Researcher: This site on a cyanobacterial CP12 domain-containing protein mixes arginines and lysines with a proline and a tryptophan, so a binder must accommodate both positive charge and nonpolar surface.

The target: MGWFSKPKIENELGQYLPDSDAQPCTESEEIGARNRSQAQKKCEKTAEEYGGTDAQVSPTDRAGRWDCKFKVWR

The starting antibody Fv: VH: QVQLKESGPGILQPSQTLSLTCSFSGFSSSSFGGGISWIRQPSGKGLEWLAHIYFDDDEDYNPSLKSRLKISKDTSNNQVFLKITSVDTADTATYYCVQTDVFYWGQGTSVTVSS VL: DIVLTQSPGSLAVSLGQRATISCRASESLLLDKYNFLHWYQQKPGQPPKLLIYRASNRASGIPDRFSGSGSRTDFTLTINPVEADDVATYYCQQDPDDPDTFGAGTKLEIK

Folding the sequences together gives this model.
């Protein structure tokens, strides 16, 4: 019930904030890349395919494998 | 089991194009991650990374050699290729293909550029 | 390009003793909690063989007398005790960004 009870909120510049019922979800996908730069590019493409933002990569304990995390609003 | 085998011309002359083939097995080109790198080693000297190709067709090149290098693949036949144009004696080395997900190296193929 | 400086260039060690090989990077190799520095052993006529990946993790089948340590820019490979089969050249390698680079190598001999 929490997100259904929140009213629309206007900041001090008169702008409505995003729908108070929408919340960011962090999506995570393991991707293959040789290094950080390539992993970041692939993660950005993956995020775009899901309509997400804020793509970030981090290495895993397997060589050549990276965690791709990004935010989607639901 | 991962297996990698390089093949090449053995000997060629300056100004020719060096063509190398890496035949691989024991991992799927559609599997997670990775790709194949080419690395070379002149006799008695250190190791130099040349290029990498991903199974999704992205390509990376050593900037100091990029104008002379072309990496490509034929995934239906499990092969990766490297071409080096305009060779000279400095290109004499053992050439290795390497699967980067598991750090596995082929046995190498010796290439001599002689005048 | 990240430069890896190995020292010494060569060393001779008595059987049963400790060998210590250093690799210093021109930039930090730490990404998140992982150091992207790897160690290889190469015997004449053979390809390099992975010993240690990400600074301190032994590759499959590598005996525990090989160990790696260090972080950021300063890394060490330790072989203890040294055995006759360890006569080889040892290389460090980095790969967090392009191009991959290698140290110049350290040749280990038995005295």
């Amino acid at each position: 019930m929490g997100w259904f009870s929140k009213p629309k909120i206007e900041n001090e510049l008169g702008q409505y904030l995003p729908d108070s019922d929408a919340q960011p979800c962090t999506e995570s996908e393991e991707i293959g890349a040789r290094n950080r730069s390539q992993a970041q590019k692939k993660c950005e493409k993956t995020a775009e395919e899901y309509g997400g933002t804020d793509a970030q990569v981090s290495p895993t304990d397997r060589a050549g494998r990276w965690d791709c995390k990004f935010k989607v609003w639901r | 089991q991962v297996q990698l085998k390089e093949s090449g011309p053995g000997i060629l002359q300056p100004s020719q194009t060096l063509s190398l083939t890496c035949s691989f097995s024991g991992f799927s080109s559609s599997s997670f991650g990775g790709g194949i790198s080419w690395i070379r080693q002149p006799s008695g000297k250190g190791l130099e990374w040349l290029a990498h190709i991903y199974f999704d067709d992205d390509e990376d090149y050593n900037p100091s050699l990029k104008s002379r290098l072309k990496i490509s693949k034929d995934t239906s036949n499990n092969q990766v290729f490297l071409k080096i144009t305009s060779v000279d004696t400095a290109d004499t080395a053992t050439y290795y293909c390497v699967q980067t997900d598991v750090f596995y190296w082929g046995q190498g193929t010796s290439v001599t550029v002689s005048s | 390009d990240i430069v890896l400086t190995q020292s010494p260039g060569s060393l001779a060690v008595s059987l049963g003793q400790r060998a210590t090989i250093s690799c210093r990077a021109s930039e930090s190799l730490l990404l998140d909690k992982y150091n992207f520095l790897h160690w290889y052993q190469q015997k004449p006529g053979q390809p390099p063989k992975l010993l240690i990946y990400r600074a301190s993790n032994r590759a499959s089948g590598i005996p525990d007398r090989f160990s790696g340590s260090g972080s950021r820019t300063d890394f060490t490979l330790t072989i203890n005790p040294v055995e006759a089969d360890d006569v080889a050249t040892y290389y460090c390698q980095q790969d967090p960004d392009d191009p991959d680079t290698f140290g110049a190598g350290t040749k280990l001999e038995i005295k």

Modeller: Every structure and binding outcome here is computed, not measured. H: and L: mark the antibody's heavy and light chains, and unprefixed residues are the target's. Numbering is sequential along each chain.

Researcher: Does H:F32W+L:L31V+L:F36I favour binding?

Modeller: It is predicted to disfavour it. Originally, H:Phe32 in CDR-H1 grazes Arg65, while in CDR-L1, L:Leu31 meets Arg36 and L:Phe36 covers Pro59 and Trp66. The mutant cannot be placed reliably, but the smaller light-chain residues may leave gaps. The start remains the running best.

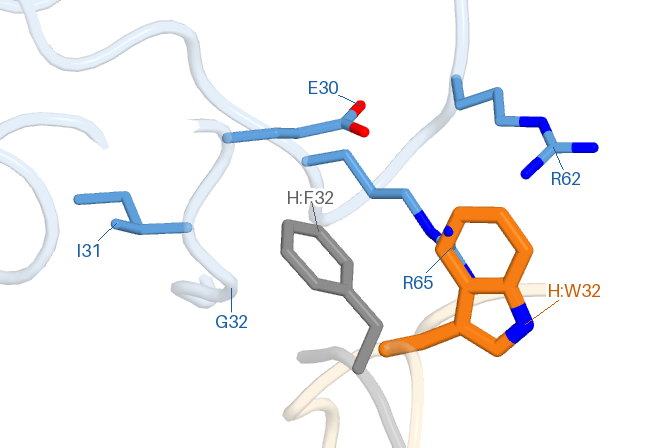
H:F32W overlaid on the earlier pose near Glu30, Ile31 and Arg65, with the old side chain gray, the new orange and target residues blue. The close-ups each come from a single predicted structure, whose polar contacts are dashed; the discussion ignores those that don't recur across predictions.

Researcher: Is L:D32Y likely to strengthen binding?

Modeller: No, it is predicted to weaken it. L:Asp32 in CDR-L1 rests against Pro59. Tyrosine may be too bulky there, though no dependable structure shows this.

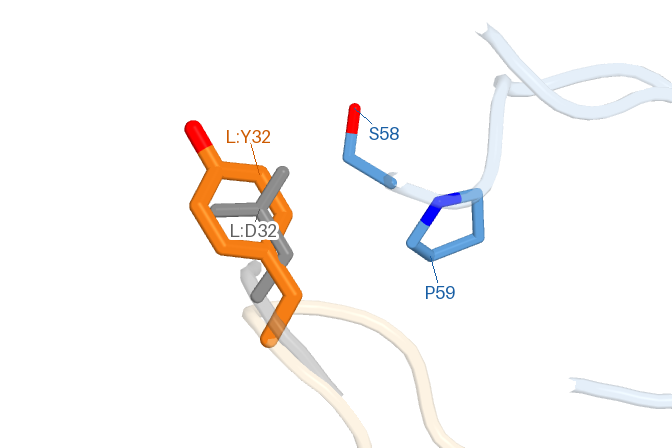
L:D32Y beside Ser58 and Pro59.

Researcher: Any binding penalty from H:D60S+L:F36P+L:D97S?

Modeller: Yes, a predicted penalty. H:Asp60 in CDR-H2 only brushes Arg34 and Gln38, but L:Phe36 covers Pro59 and Trp66, and L:Asp97 in CDR-L3 salt-bridges Arg36 and hydrogen-bonds Ser37. Losing that ring or that charge could hurt; the mutant's placement is uncertain.

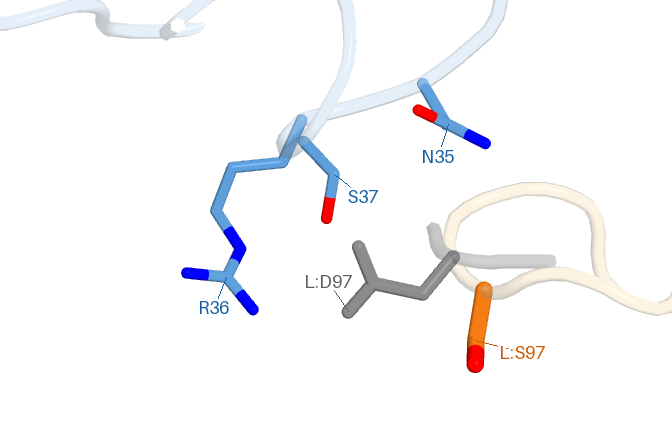
L:D97S overlaid on the earlier pose, with Asn35, Arg36 and Ser37.

Researcher: After H:G33T+H:Y54F+L:Y53Q, how well does the antibody bind?

Modeller: About as well as before, by prediction, so these are not kept. H:Thr33 in CDR-H1 reaches Arg65, where glycine skimmed Gly32 and Gly64. H:Phe54 in CDR-H2 keeps Ala33 but trades Arg34 and Gln38 for Lys42. Framework residue L:Gln53 newly grazes Ala63. Gains and losses may cancel.

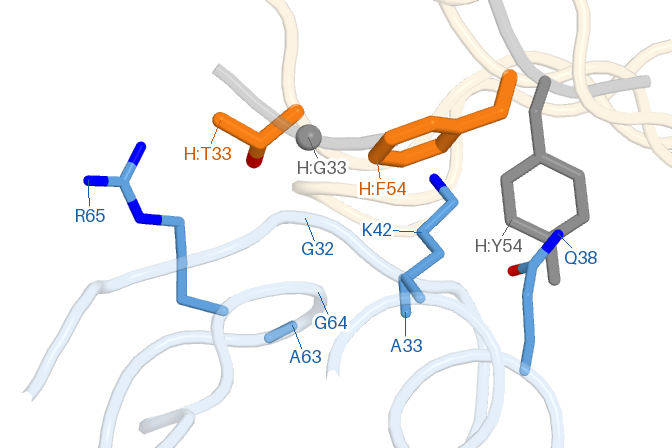
H:Y54F+H:G33T with Ala33, Gln38, Lys42 and Arg65.

Researcher: Does the H:F103L+L:P96V mutant gain or lose affinity?

Modeller: It gains predicted affinity and becomes the running best. H:Leu103 in CDR-H3 gives up phenylalanine's contact with Ala63, while L:Val96 in CDR-L3 keeps proline's backbone hydrogen bond to Arg36. Elsewhere, L:Leu31 gains Pro59 and Trp66, and H:Asp60 settles against Gln38, suggesting an indirect improvement in fit.

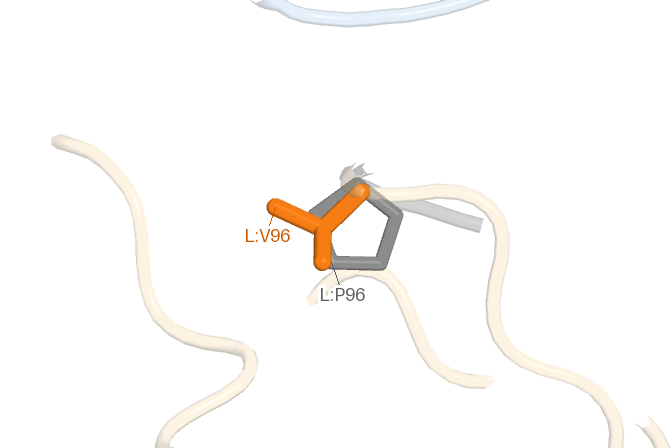
L:P96V, with no target residue near enough to draw.

Researcher: How would you describe the impact of H:F32L+H:Y54F+L:Y34K?

Modeller: Strongly negative for predicted binding. Beforehand, H:Phe32 contacts Arg65, H:Tyr54 hydrogen-bonds Arg34's backbone, and L:Tyr34 in CDR-L1 lies along Pro59, Thr60 and Asp61, bonding to Asp61's backbone. No trustworthy pose emerges. Since H:Y54F was tolerated in another combination, I suspect the two lost rings.

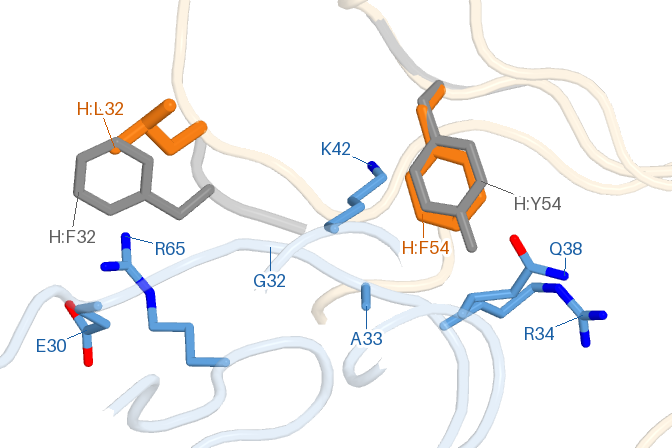
H:Y54F+H:F32L overlaid on the earlier pose, with Ala33, Arg34 and Arg65.

Researcher: Does L:D98W favour or disfavour binding?

Modeller: It disfavours it in the prediction. L:Asp98 in CDR-L3 salt-bridges Arg34 and hydrogen-bonds Asn35 and Gln38. Tryptophan, large and uncharged, replaces that network with a glancing contact to Asn35.

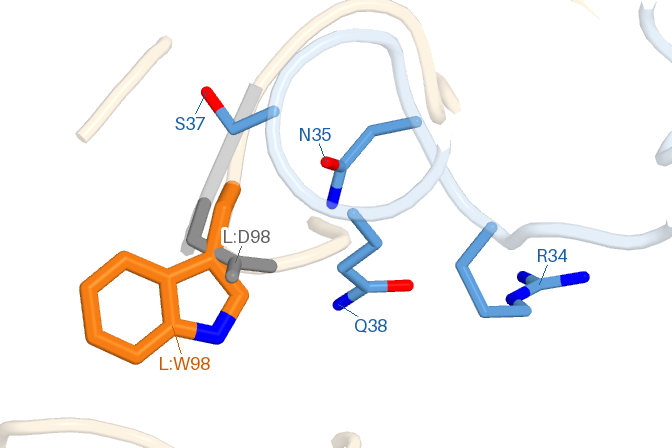
L:D98W with Arg34, Asn35, Ser37 and Gln38.

Researcher: Is the reversion L:V96P likely to strengthen binding?

Modeller: No, predicted binding is far weaker. L:Val96 bonds backbone to backbone with Arg36, and the revertant has no reliable placement. Valine therefore seems important alongside H:Leu103. Proline makes that same bond in the starting design, so the contacts don't explain the drop.

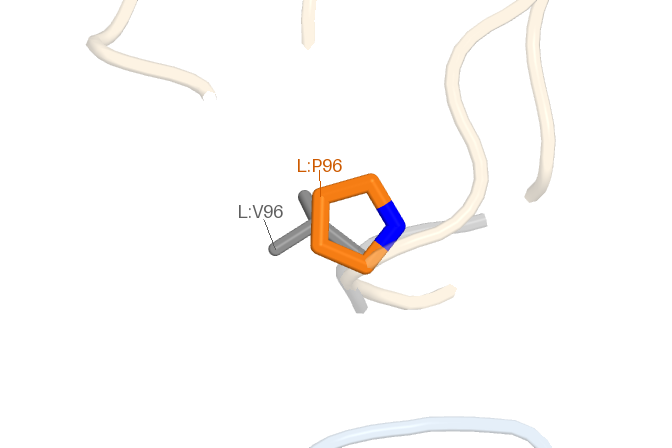
L:V96P, with no target residue within drawing range.

Researcher: Any penalty from H:Y54D+L:R54N?

Modeller: Yes, computed binding suffers. H:Asp54 salt-bridges Lys42 and hydrogen-bonds Gln38, but surrenders tyrosine's hold on Ala33 and Arg34. In CDR-L2, L:Asn54 loses arginine's hydrogen bond to Thr60's backbone. The new polar contacts apparently cannot repay those losses.

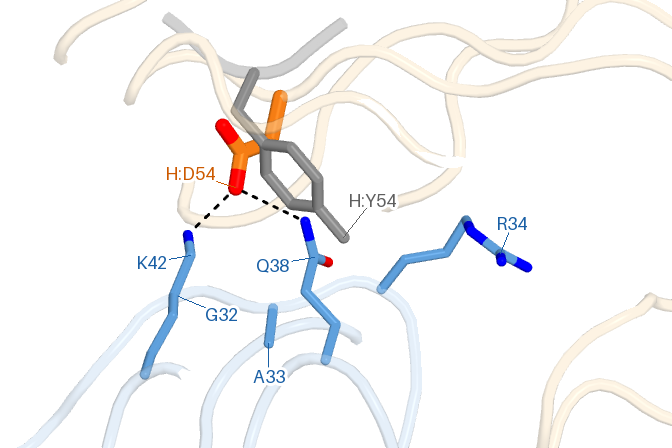
H:Y54D with Ala33, Arg34, Gln38 and Lys42.

Researcher: How well does it bind after H:H52E+H:D101A+L:D95L?

Modeller: Less well, by prediction. H:Glu52 in CDR-H2 adds a salt bridge to histidine's contact with Arg34. L:Leu95 in CDR-L3 turns marginal contacts into packing against Asn35 and a backbone bond with Arg36. H:Ala101 in CDR-H3 still just skims Ala63 and Gly64. However, H:Tyr54 loses Ala33 and Arg34, which may outweigh the gains.

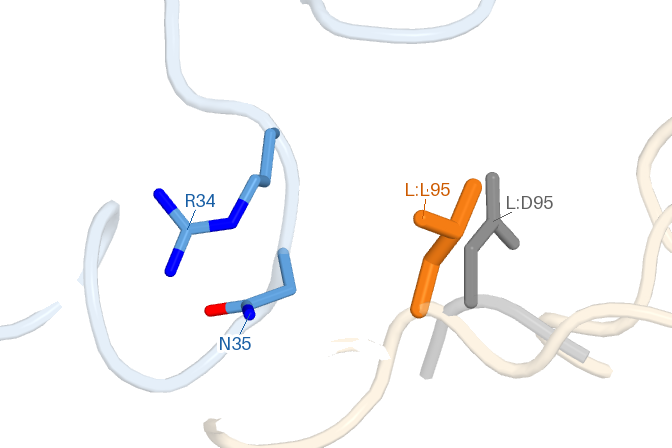
L:D95L beside Arg34 and Asn35.

Researcher: Does H:D58Y+L:L31F+L:D98E gain or lose affinity?

Modeller: It loses predicted affinity. L:Phe31 adds Val57 to leucine's contacts, but H:Tyr58 in CDR-H2 exchanges a Lys42 salt bridge for contact with Gln38. L:Glu98 keeps the Arg34 bridge without the hydrogen bonds to Asn35 and Gln38, hinting that length matters as well as charge. L:Tyr34 also releases Asp61.

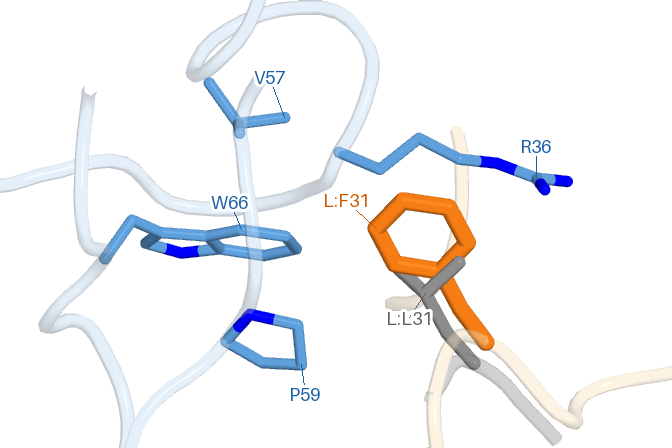
L:L31F with Arg36, Val57, Pro59 and Trp66.

Researcher: What is the impact of H:D58I+H:D101S+L:D95E on binding?

Modeller: Strongly negative, as modelled. H:Ile58 forfeits the Lys42 salt bridge, and H:Ser101 stays peripheral. L:Glu95 engages Asn35 and Arg36's backbone, but L:Leu31 loses Pro59 and Trp66. Losing both charge pairing and nonpolar cover may explain it, though no mutation is isolated.

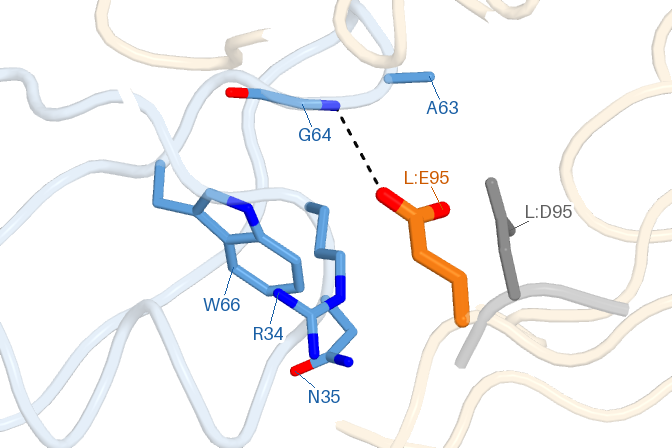
L:D95E with Arg34, Asn35 and Trp66.

Researcher: Does L:D97Y favour binding?

Modeller: It is expected to disfavour it. L:Asp97 pairs with Arg36 and hydrogen-bonds both the backbone and side chain of Ser37. Tyrosine makes no lasting contact, so the compact carboxylate seems the better fit.

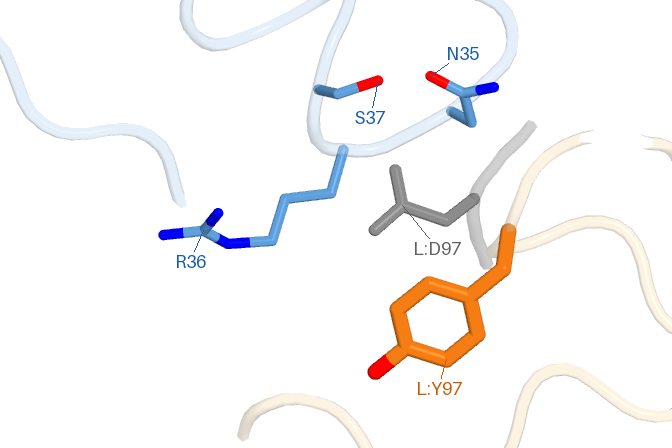
L:D97Y with Asn35, Arg36 and Ser37.

Researcher: Is H:D101L likely to strengthen binding?

Modeller: Yes, that is the prediction, and it joins the running best. Leucine, like aspartate, only brushes Ala63 and Gly64. Elsewhere, L:Asp97 gains packing against Arg36 and H:Asp58 loses packing against Lys42. These contacts don't clearly explain the gain. Shedding a charge may help, although alanine and serine here belonged to losing combinations.

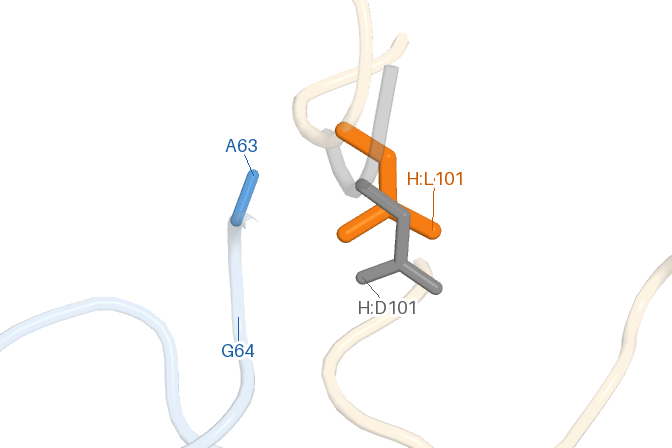
H:D101L beside Ala63 and Gly64.

Researcher: Any binding penalty from H:H52D?

Modeller: Yes, a computed penalty. Aspartate keeps histidine's contact with Arg34 and adds a salt bridge, while H:Asp58 gains one to Lys45. The contacts don't account for the loss; crowding another acid around Arg34, which H:Asp60 already pairs with, is one possibility.

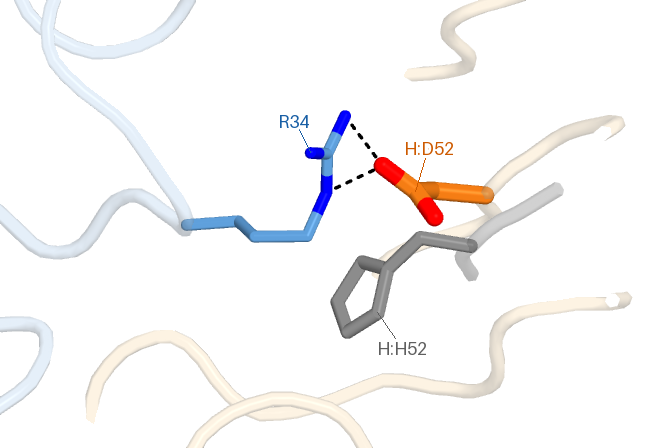
H:H52D beside Arg34.

Researcher: After H:H52D+H:D60S+H:V102R, how well does it bind?

Modeller: Better than before, by prediction, making this the running best. H:Asp52 salt-bridges Arg34 and hydrogen-bonds Gln38. H:Ser60 relinquishes those same bonds and hydrogen-bonds Lys41. In CDR-H3, where valine made no steady contact, H:Arg102 lies against Arg34 despite their like charges. Since H:H52D alone loses, one or both partners must matter, perhaps by relieving excess negative charge.

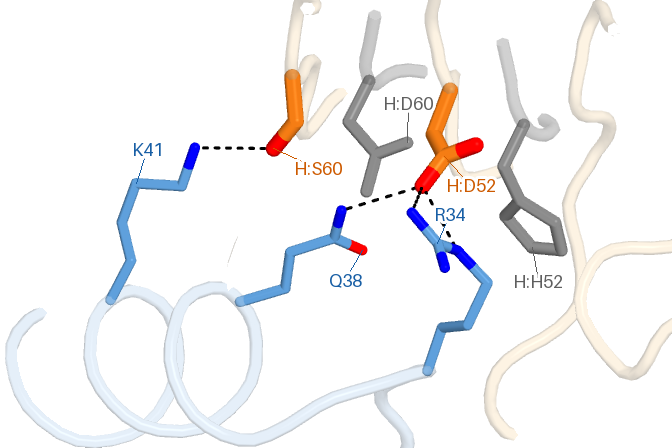
H:D60S+H:H52D with Arg34, Gln38 and Lys41.

Researcher: Does L:D97L+L:D98W gain or lose affinity?

Modeller: It loses a great deal of predicted affinity. These aspartates salt-bridge Arg36 and Arg34 and hydrogen-bond Asn35, Ser37 and Gln38. The mutant has no dependable pose, plausibly because hydrophobic side chains cannot replace that network.

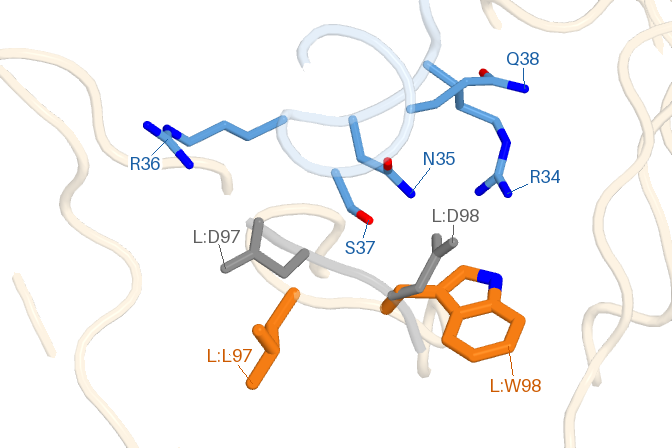
L:D98W+L:D97L with Arg34, Asn35, Arg36, Ser37 and Gln38.

Researcher: Which design is best overall?

Modeller: The one carrying H:H52D+H:D60S+H:D101L+H:V102R+H:F103L+L:P96V, which is predicted to bind far better than the start and has a confidently modelled interface.

Its sequence: VH: QVQLKESGPGILQPSQTLSLTCSFSGFSSSSFGGGISWIRQPSGKGLEWLADIYFDDDESYNPSLKSRLKISKDTSNNQVFLKITSVDTADTATYYCVQTLRLYWGQGTSVTVSS VL: DIVLTQSPGSLAVSLGQRATISCRASESLLLDKYNFLHWYQQKPGQPPKLLIYRASNRASGIPDRFSGSGSRTDFTLTINPVEADDVATYYCQQDVDDPDTFGAGTKLEIK

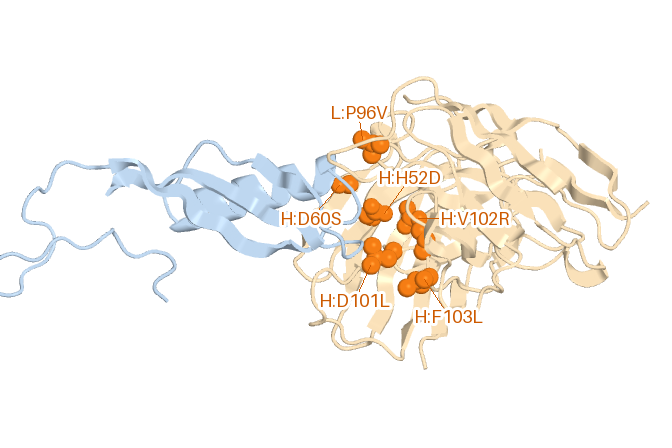
The final complex, with the target pale blue, the binder pale orange and side chains that differ from the start as orange spheres.

Researcher: What does this target want from a binder?

Modeller: The predictions favour short acids facing its basic residues: L:Asp97 at Arg36, L:Asp98 and L:Asp100 at Arg34, and H:Asp56 and H:Asp58 at Lys42, the latter also reaching Lys45. H:Asp52 is favoured only in the company of H:Ser60 and H:Arg102.

Around those charges, the favoured design keeps rings and nonpolar side chains. L:Leu31, L:Tyr34 and L:Phe36 cover the Pro59 and Trp66 patch, H:Phe32 meets Arg65, and H:Tyr54 lies over Ala33. L:Val96 and H:Leu101 appear to help indirectly.

The predictions argue against putting bulky residues in place of L:Asp32, L:Asp97 or L:Asp98, restoring L:Pro96 alongside H:Leu103, or adding acids merely because the site is basic, since a new salt bridge can come with weaker predicted binding.